The target is a cytosolic fatty-acid binding proteins domain-containing protein from Steinernema.

Target sequence: MCENFIGKWKLVDSENFESYLKEIGVGMMTREMLENTKLLLEVSIDGDKVKMQSTTPVKSHTMEFKLDEETEYDTIDGRKMKAAFEIVDGKLLQHEEPTTSGYTTSSDIIRWIEDDKLIVKLESHGVISKRIYEKQ

Starting nanobody, numbered sequentially along its chain: QVQLVESGGGLVRPGGSLRLSCAASGSSISNYISGWYRQAPGKQRELVARILYRRITFYADSVKGRFTISRDNAKNAVYLQMNSLKPEDTAVYYCNALDIYGWEDSYWGQGTQVTVSS

Modelled complex:
Amino acid sequence: MCENFIGKWKLVDSENFESYLKEIGVGMMTREMLENTKLLLEVSIDGDKVKMQSTTPVKSHTMEFKLDEETEYDTIDGRKMKAAFEIVDGKLLQHEEPTTSGYTTSSDIIRWIEDDKLIVKLESHGVISKRIYEKQ
Amino acid sequence: QVQLVESGGGLVRPGGSLRLSCAASGSSISNYISGWYRQAPGKQRELVARILYRRITFYADSVKGRFTISRDNAKNAVYLQMNSLKPEDTAVYYCNALDIYGWEDSYWGQGTQVTVSS
Repeated sequence: MCENFIGKWKLVDSENFESYLKEIGVGMMTREMLENTKLLLEVSIDGDKVKMQSTTPVKSHTMEFKLDEETEYDTIDGRKMKAAFEIVDGKLLQHEEPTTSGYTTSSDIIRWIEDDKLIVKLESHGVISKRIYEKQ
Repeated sequence: QVQLVESGGGLVRPGGSLRLSCAASGSSISNYISGWYRQAPGKQRELVARILYRRITFYADSVKGRFTISRDNAKNAVYLQMNSLKPEDTAVYYCNALDIYGWEDSYWGQGTQVTVSS
């Protein structure tokens, strides 16, 4: 059940995100842009489809998925990924892998609500980033 | 909190098969997302296979169709069936478990060597 994630969220805290981006192969210019930018996330649901729209001052990016299904998308940082999303005990679990040759780095992303904040844990190869969003 | 021990590695000829086992203790493997990684000498550790909570599976392109991951919650174990083995599959294979409830790094076993050689 993804209803708890619905809404508009503003990124208010970020730990170790540049190191995470480096681990997953994001180039230096893109890492710098994402690390230093204001990020708004809008989560909405239409039927069984979940939509996540990320907005920075310079770009907007949308991905869509259904729970318990493989899907493909482009990331805001320019990777092409295949993924699956699951809900377990109120947490939204996302496993993603590159679809193109030359990238073998997978990532696991876990989202949950804690004290009315959206908490995001991002992990690849033992590199962990924590990001916190507040509802608008 | 979970301890992982891999077994089932060894020396095998090209075209052969091996079944790796990852025994979990200290906690139920059902509380984790599990996977198998491998590391050849001089290379970075790479994901081989992943099994999610609802048993959706992912495989590296290099092993797709040849390897099968499974999880047996009753035996507290994760398995990797490796068929049609090739010399390029030679590596140390590591079992991995990701805790979705905490901020700890993934848990890793000590690894089991797989060598595919004529």

Every structure and effect on binding here is a prediction model's presumably reasonable guess, not a measurement.

What happens when the binder takes I56L and Y59E in CDR2 together with I100V in CDR3?

The combination is expected to hurt badly, so the starting design remains the reference, the best so far. Binder Ile100 lies against the target's Val88, Leu93 and Ile110, whereas the shorter valine reaches only Leu93. Leucine at position 56 keeps target Ala84 but loses Asp68, and position 59 hardly meets the target either way. Thinner hydrophobic packing is a plausible cause, though this round cannot separate the mutations.

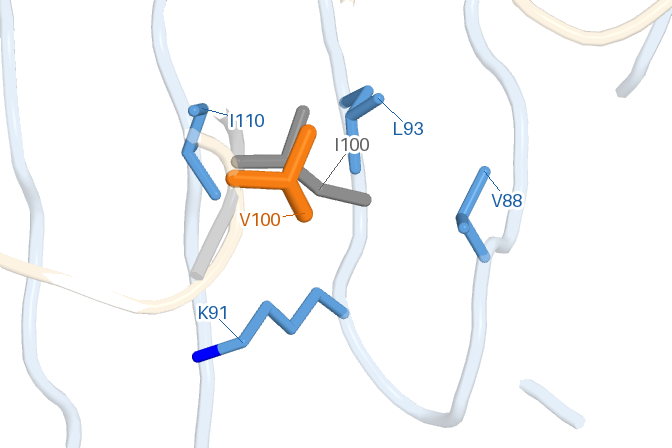
I100V beside Val88, Lys91, Leu93 and Ile110, with the old side chain gray, the new one orange and the target's residues blue. Only one of the repeated predictions is pictured each time, with dashes for its possible hydrogen bonds; the discussion ignores those that don't recur across predictions.

How does the binder fare with S106K in CDR3?

This mutation is expected to hurt a great deal. Binder Ser106 hydrogen-bonds to target Glu123 through both backbone and side chain. Lysine trades those bonds for a salt bridge, and contacts shift along the loop: binder Ile100 leaves target Ile110, while binder Trp103 moves off target Trp112 toward Asp108, Ile109 and Ile110. Pairing charges apparently cannot make up for disturbing the loop's fit.

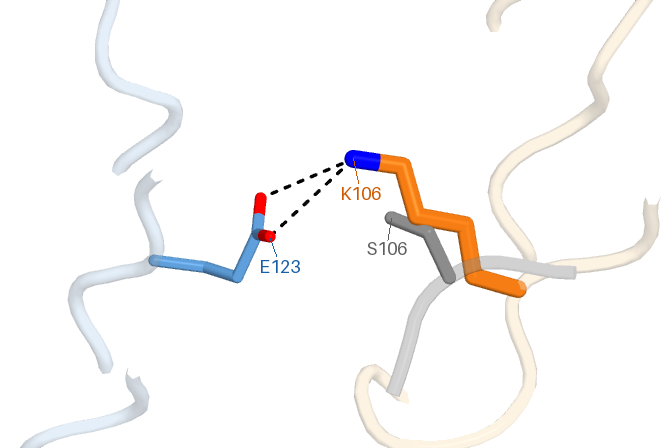
S106K beside target Glu123.

What does reversing a CDR2 charge with R54D do?

It is expected to make little difference, and the reference stands. Binder Arg54 forms a salt bridge with target Asp68 and hydrogen bonds with Glu86 and Ile87. Aspartate gives these up and sits near the like-charged Glu86. New contacts elsewhere, including a salt bridge from binder Arg50 to target Glu123, may offset the loss.

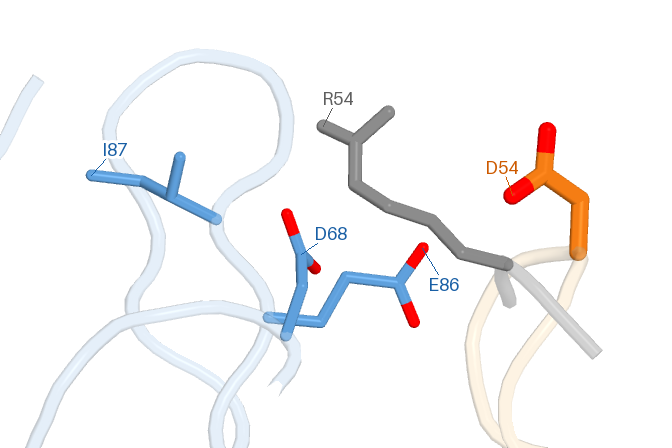
R54D with target Asp68, Glu86 and Ile87.

Does it matter if Y101F removes a hydroxyl from CDR3?

Removing it is expected to hurt. Binder Tyr101 hydrogen-bonds to target Asp89 and rests against both that residue and Lys91. Phenylalanine still touches Asp89, but loses the bond and the Lys91 contact. This charged patch seems to suit a ring with a polar tip.

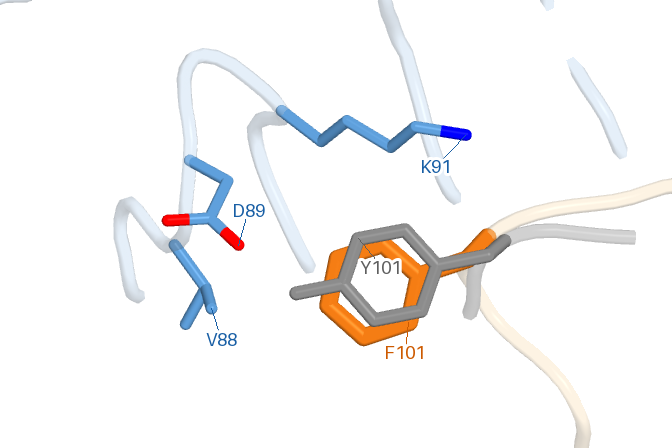
Y101F near target Val88, Asp89 and Lys91.

What follows from W103D, which swaps a large CDR3 ring for a small acid?

The swap is expected to hurt. Binder Trp103 spreads over the target's Trp112, Ile119, Lys121, Ile128 and Lys130, where hydrophobic side chains and long lysine stems can accommodate a broad ring. Aspartate only grazes Lys121. Although its charge complements the lysines, the lost packing probably matters more.

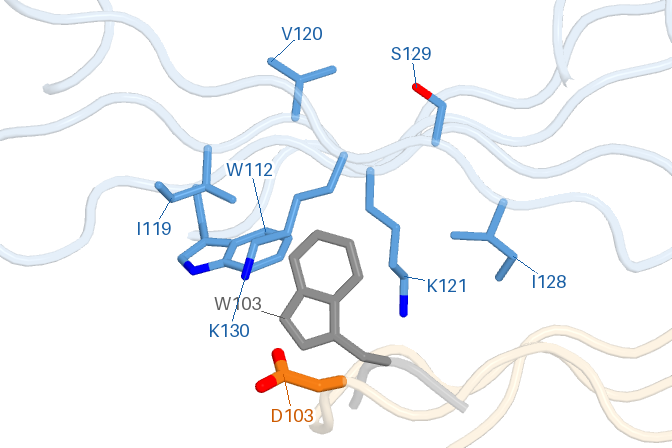
W103D among target Trp112, Ile119, Lys121, Ile128 and Lys130.

And what of E104G, at the next position along?

E104G is expected to help, and this design becomes the reference. Binder Glu104 engages target Lys121 through a backbone hydrogen bond, which glycine keeps. Elsewhere, binder Arg50 gains a salt bridge to target Glu123 and binder Arg45 a backbone bond to target His125, though some packing is lost, including that of binder Ile100 on target Val88. Glycine's conformational freedom may let the loop settle more comfortably.

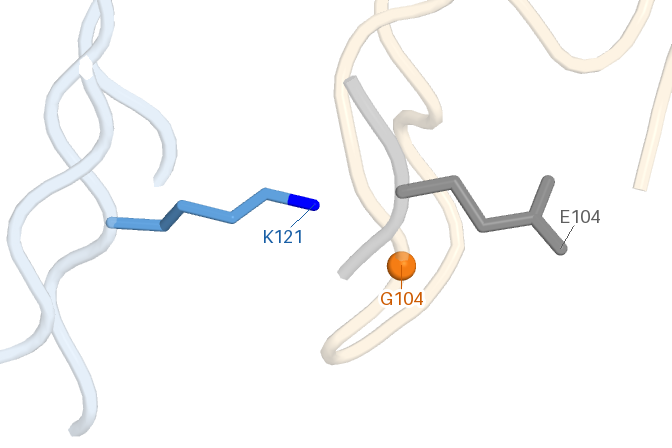
E104G beside target Lys121.

How does this reference respond to L52R in CDR2 plus L98I and S106G in CDR3?

Together they are expected to hurt severely. The variant cannot be placed on the target with confidence, so its contacts are unknown. In the reference, binder Leu52 touches target Glu86 and His95, binder Leu98 touches target Asp108, Ile110 and Glu123, and binder Ser106 hydrogen-bonds to that same Glu123. A bulky charge, altered branching or a missing hydroxyl could each contribute.

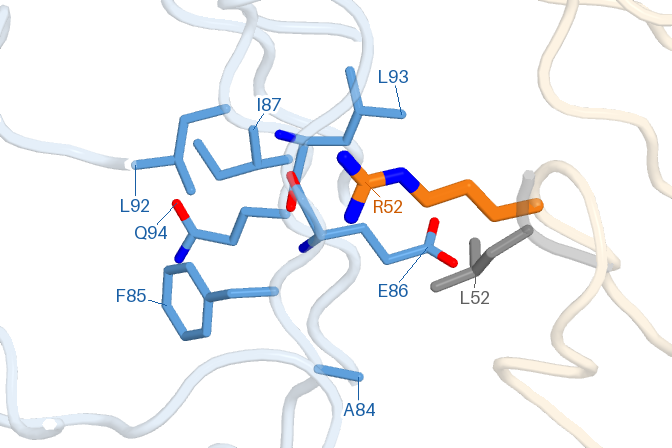
L52R, with the variant laid onto the earlier design's pose, near target Phe85, Glu86, Leu93 and Gln94.

What if W103F puts a different aromatic ring in CDR3?

Phenylalanine is expected to hurt. In the current reference, binder Trp103 contacts the target's Trp112, Glu114, Ile119, Lys130 and Ile132, with hydrogen bonds to Glu114 and Lys130. The smaller ring touches Trp112, Lys121 and Lys130 and makes neither bond. Taken with W103D, this suggests that the site favors tryptophan's full breadth, and perhaps its ring NH.

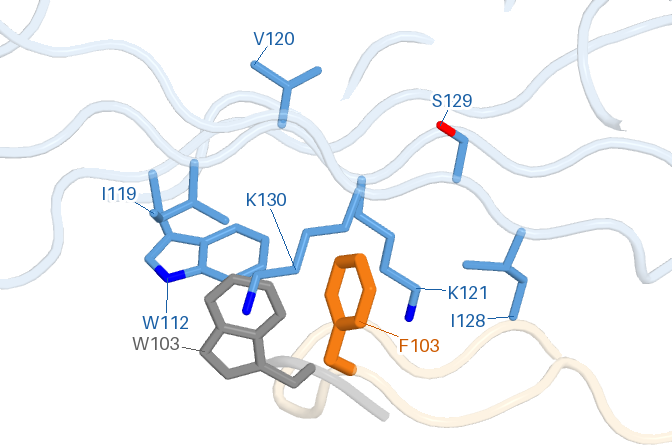
W103F among target Trp112, Ile119, Lys121 and Lys130.

What comes of mutating every CDR at once, with S34M, I56A and D105G?

This set is expected to help, and all three mutations join E104G in the reference. Binder Ile56 leans on target Asp68, Ala84 and Glu86. Alanine instead makes a backbone hydrogen bond to Glu86, and neighboring binder Arg55 gains one too, so less bulk may let CDR2 approach the target strand. Position 34 has no lasting target contact before or after, and glycine at 105 gives up most of the aspartate's contact with target Ile128. No single mutation can be credited.

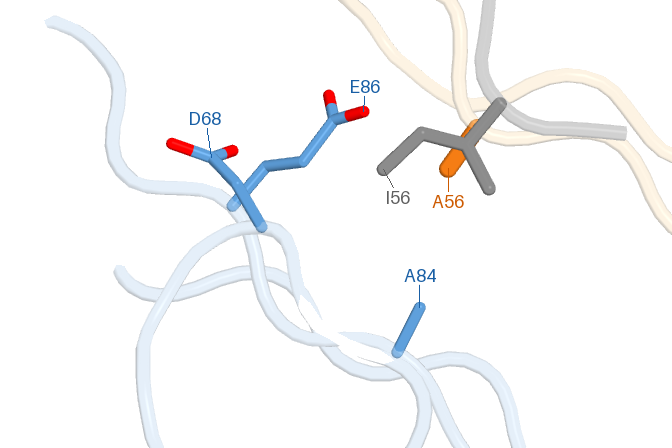
I56A with target Asp68, Ala84 and Glu86.

Where does a round of L52Q and A56L in CDR2 with S106R in CDR3 lead?

It is expected to hurt, and the binder shifts on the target. Binder Gln52 touches target Val88 in place of Glu86 and His95, while binder Leu56 loses alanine's backbone bond and finds no steady partner. Binder Arg106 gains a salt bridge to target Asp108 and a hydrogen bond to His95, holding Glu123 through a backbone bond. These additions may not repay the disruption of CDR2, but the individual effects are unresolved.

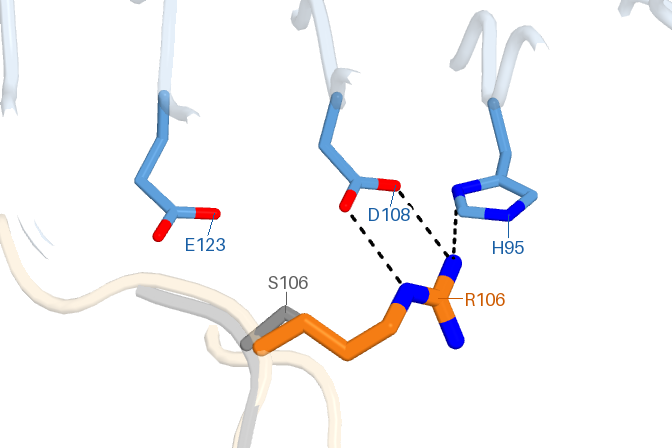
S106R with target His95, Asp108 and Glu123, the old binder laid onto the new pose.

What is the effect of adding a side chain in CDR3 with G102N?

Adding it is expected to hurt. Like glycine, the asparagine makes a backbone hydrogen bond to target Lys121. The losses lie elsewhere: binder Tyr101 no longer bonds to target Asp89, and binder Trp108 leaves target His125. Glycine may permit a loop shape that positions the adjacent tyrosine.

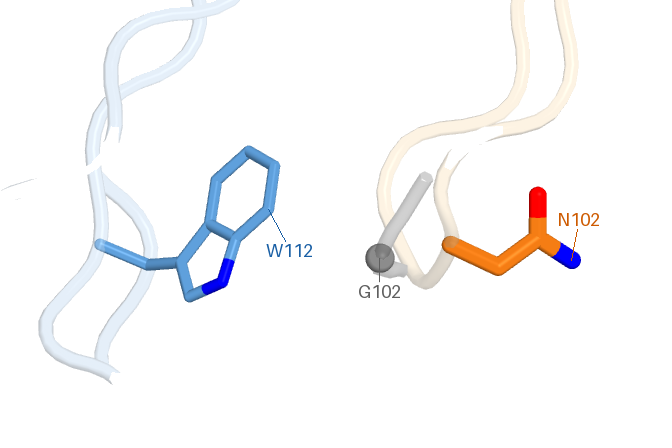
G102N near target Trp112.

How does Y53G, which strips a ring from CDR2, turn out?

It is expected to help and is carried into the reference. Glycine loses the tyrosine's contact with target Val88 but retains the backbone bond to Glu86. Binder Leu47 now meets target His95 and Glu97, and binder Arg50 exchanges its salt bridge with target Glu123 for a hydrogen bond to His95. Binder Tyr37 and Arg45 let go of target His125. Removing the ring may allow the whole binder to seat better.

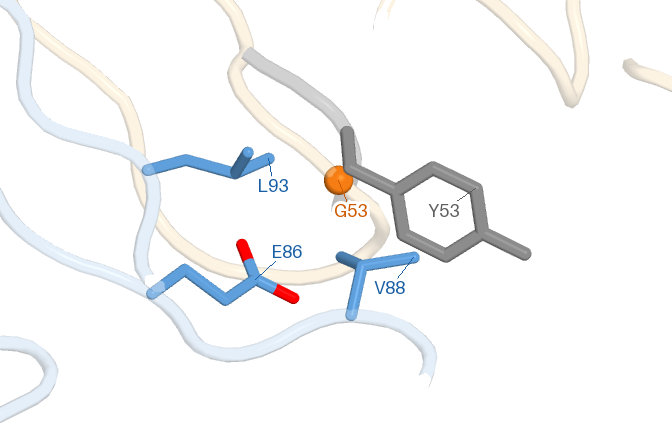
Y53G with target Glu86, Val88 and Leu93.

What about placing a ring one position later, with R54F?

No appreciable change is expected, so arginine stays. In this reference, binder Arg54 contributes just a backbone hydrogen bond to target Glu86, which phenylalanine preserves, although binder Ser106 loses its bond to target Glu123. Since R54D is also neutral in the starting design, the side chain here appears to matter little.

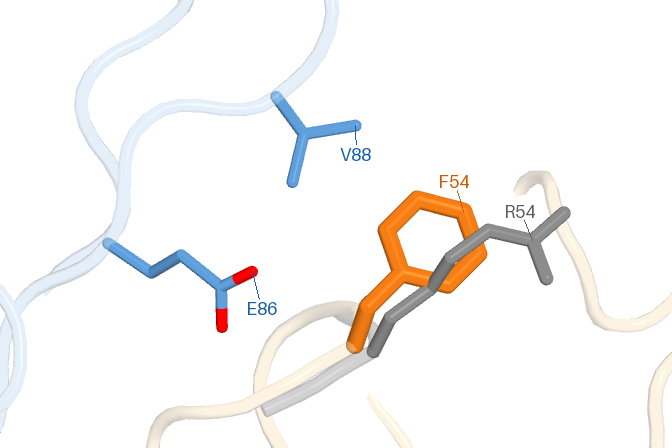
R54F beside target Glu86 and Val88.

Does G105H in CDR3 alter the picture?

It is expected neither to help nor to hurt, and is not kept. Binder Gly105 only brushes target Glu123 and Ile128, while histidine settles against Gly126 and Ile128. The extra contact brings no predicted gain, and the contacts alone do not show why.

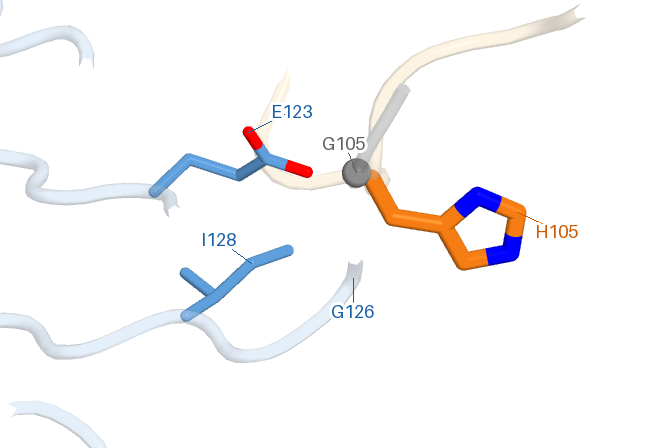
G105H with target Glu123, Gly126 and Ile128.

What results from exchanging rings in CDR2 with Y59H?

The expected effect is neutral, leaving the reference unchanged. Tyrosine and histidine both merely skim target Glu70, so this position probably lies at the rim of the interface. Binder Ser106 again loses its hydrogen bond to target Glu123 without evident cost, which suggests that the S106K penalty involves more than that bond.

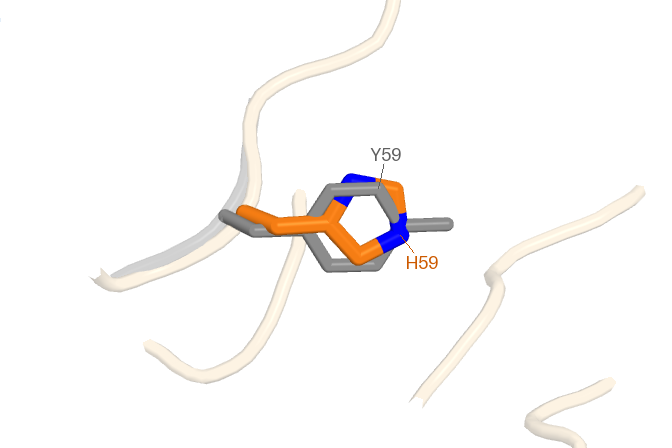
Y59H, with no target residue close enough to be drawn.

The best design overall carries S34M, Y53G, I56A, E104G and D105G. It has a confidently predicted interface, and its mutations together are expected to help greatly relative to the start.

Its sequence is: QVQLVESGGGLVRPGGSLRLSCAASGSSISNYIMGWYRQAPGKQRELVARILGRRATFYADSVKGRFTISRDNAKNAVYLQMNSLKPEDTAVYYCNALDIYGWGGSYWGQGTQVTVSS

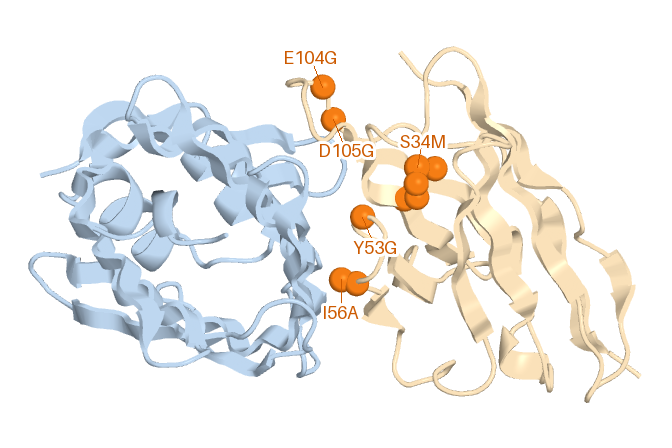
The whole final complex, with the target pale blue, the binder pale orange and side chains that differ from the start as orange spheres.

Against this target, the predictions favor a CDR2 whose backbone, from positions 53 to 56, hydrogen-bonds to target Glu86. Glycine suits 53, alanine appears to suit 56, and 54 tolerates quite different side chains. Around that stretch, binder Leu52 lies against target Phe85 and Leu93, binder Phe58 covers target Lys82 to Ala84 along with His95 and Glu97, and binder Arg50 pairs with target Asp108, though none of these binder residues is tested alone.

In CDR3, the predictions favor tryptophan at 103 for the patch around target Trp112 and Ile119, tyrosine at 101 for target Asp89, glycines at 102 and 104 with backbone bonds to target Lys121, and a small polar serine at 106 beside target Glu123. They argue against shrinking binder Trp103, removing the hydroxyl of Tyr101, enlarging Gly102 or putting a long cation at 106. On the weaker evidence of combined mutations, they also favor keeping binder Leu52, Leu98 and Ile100 and avoiding leucine at 56.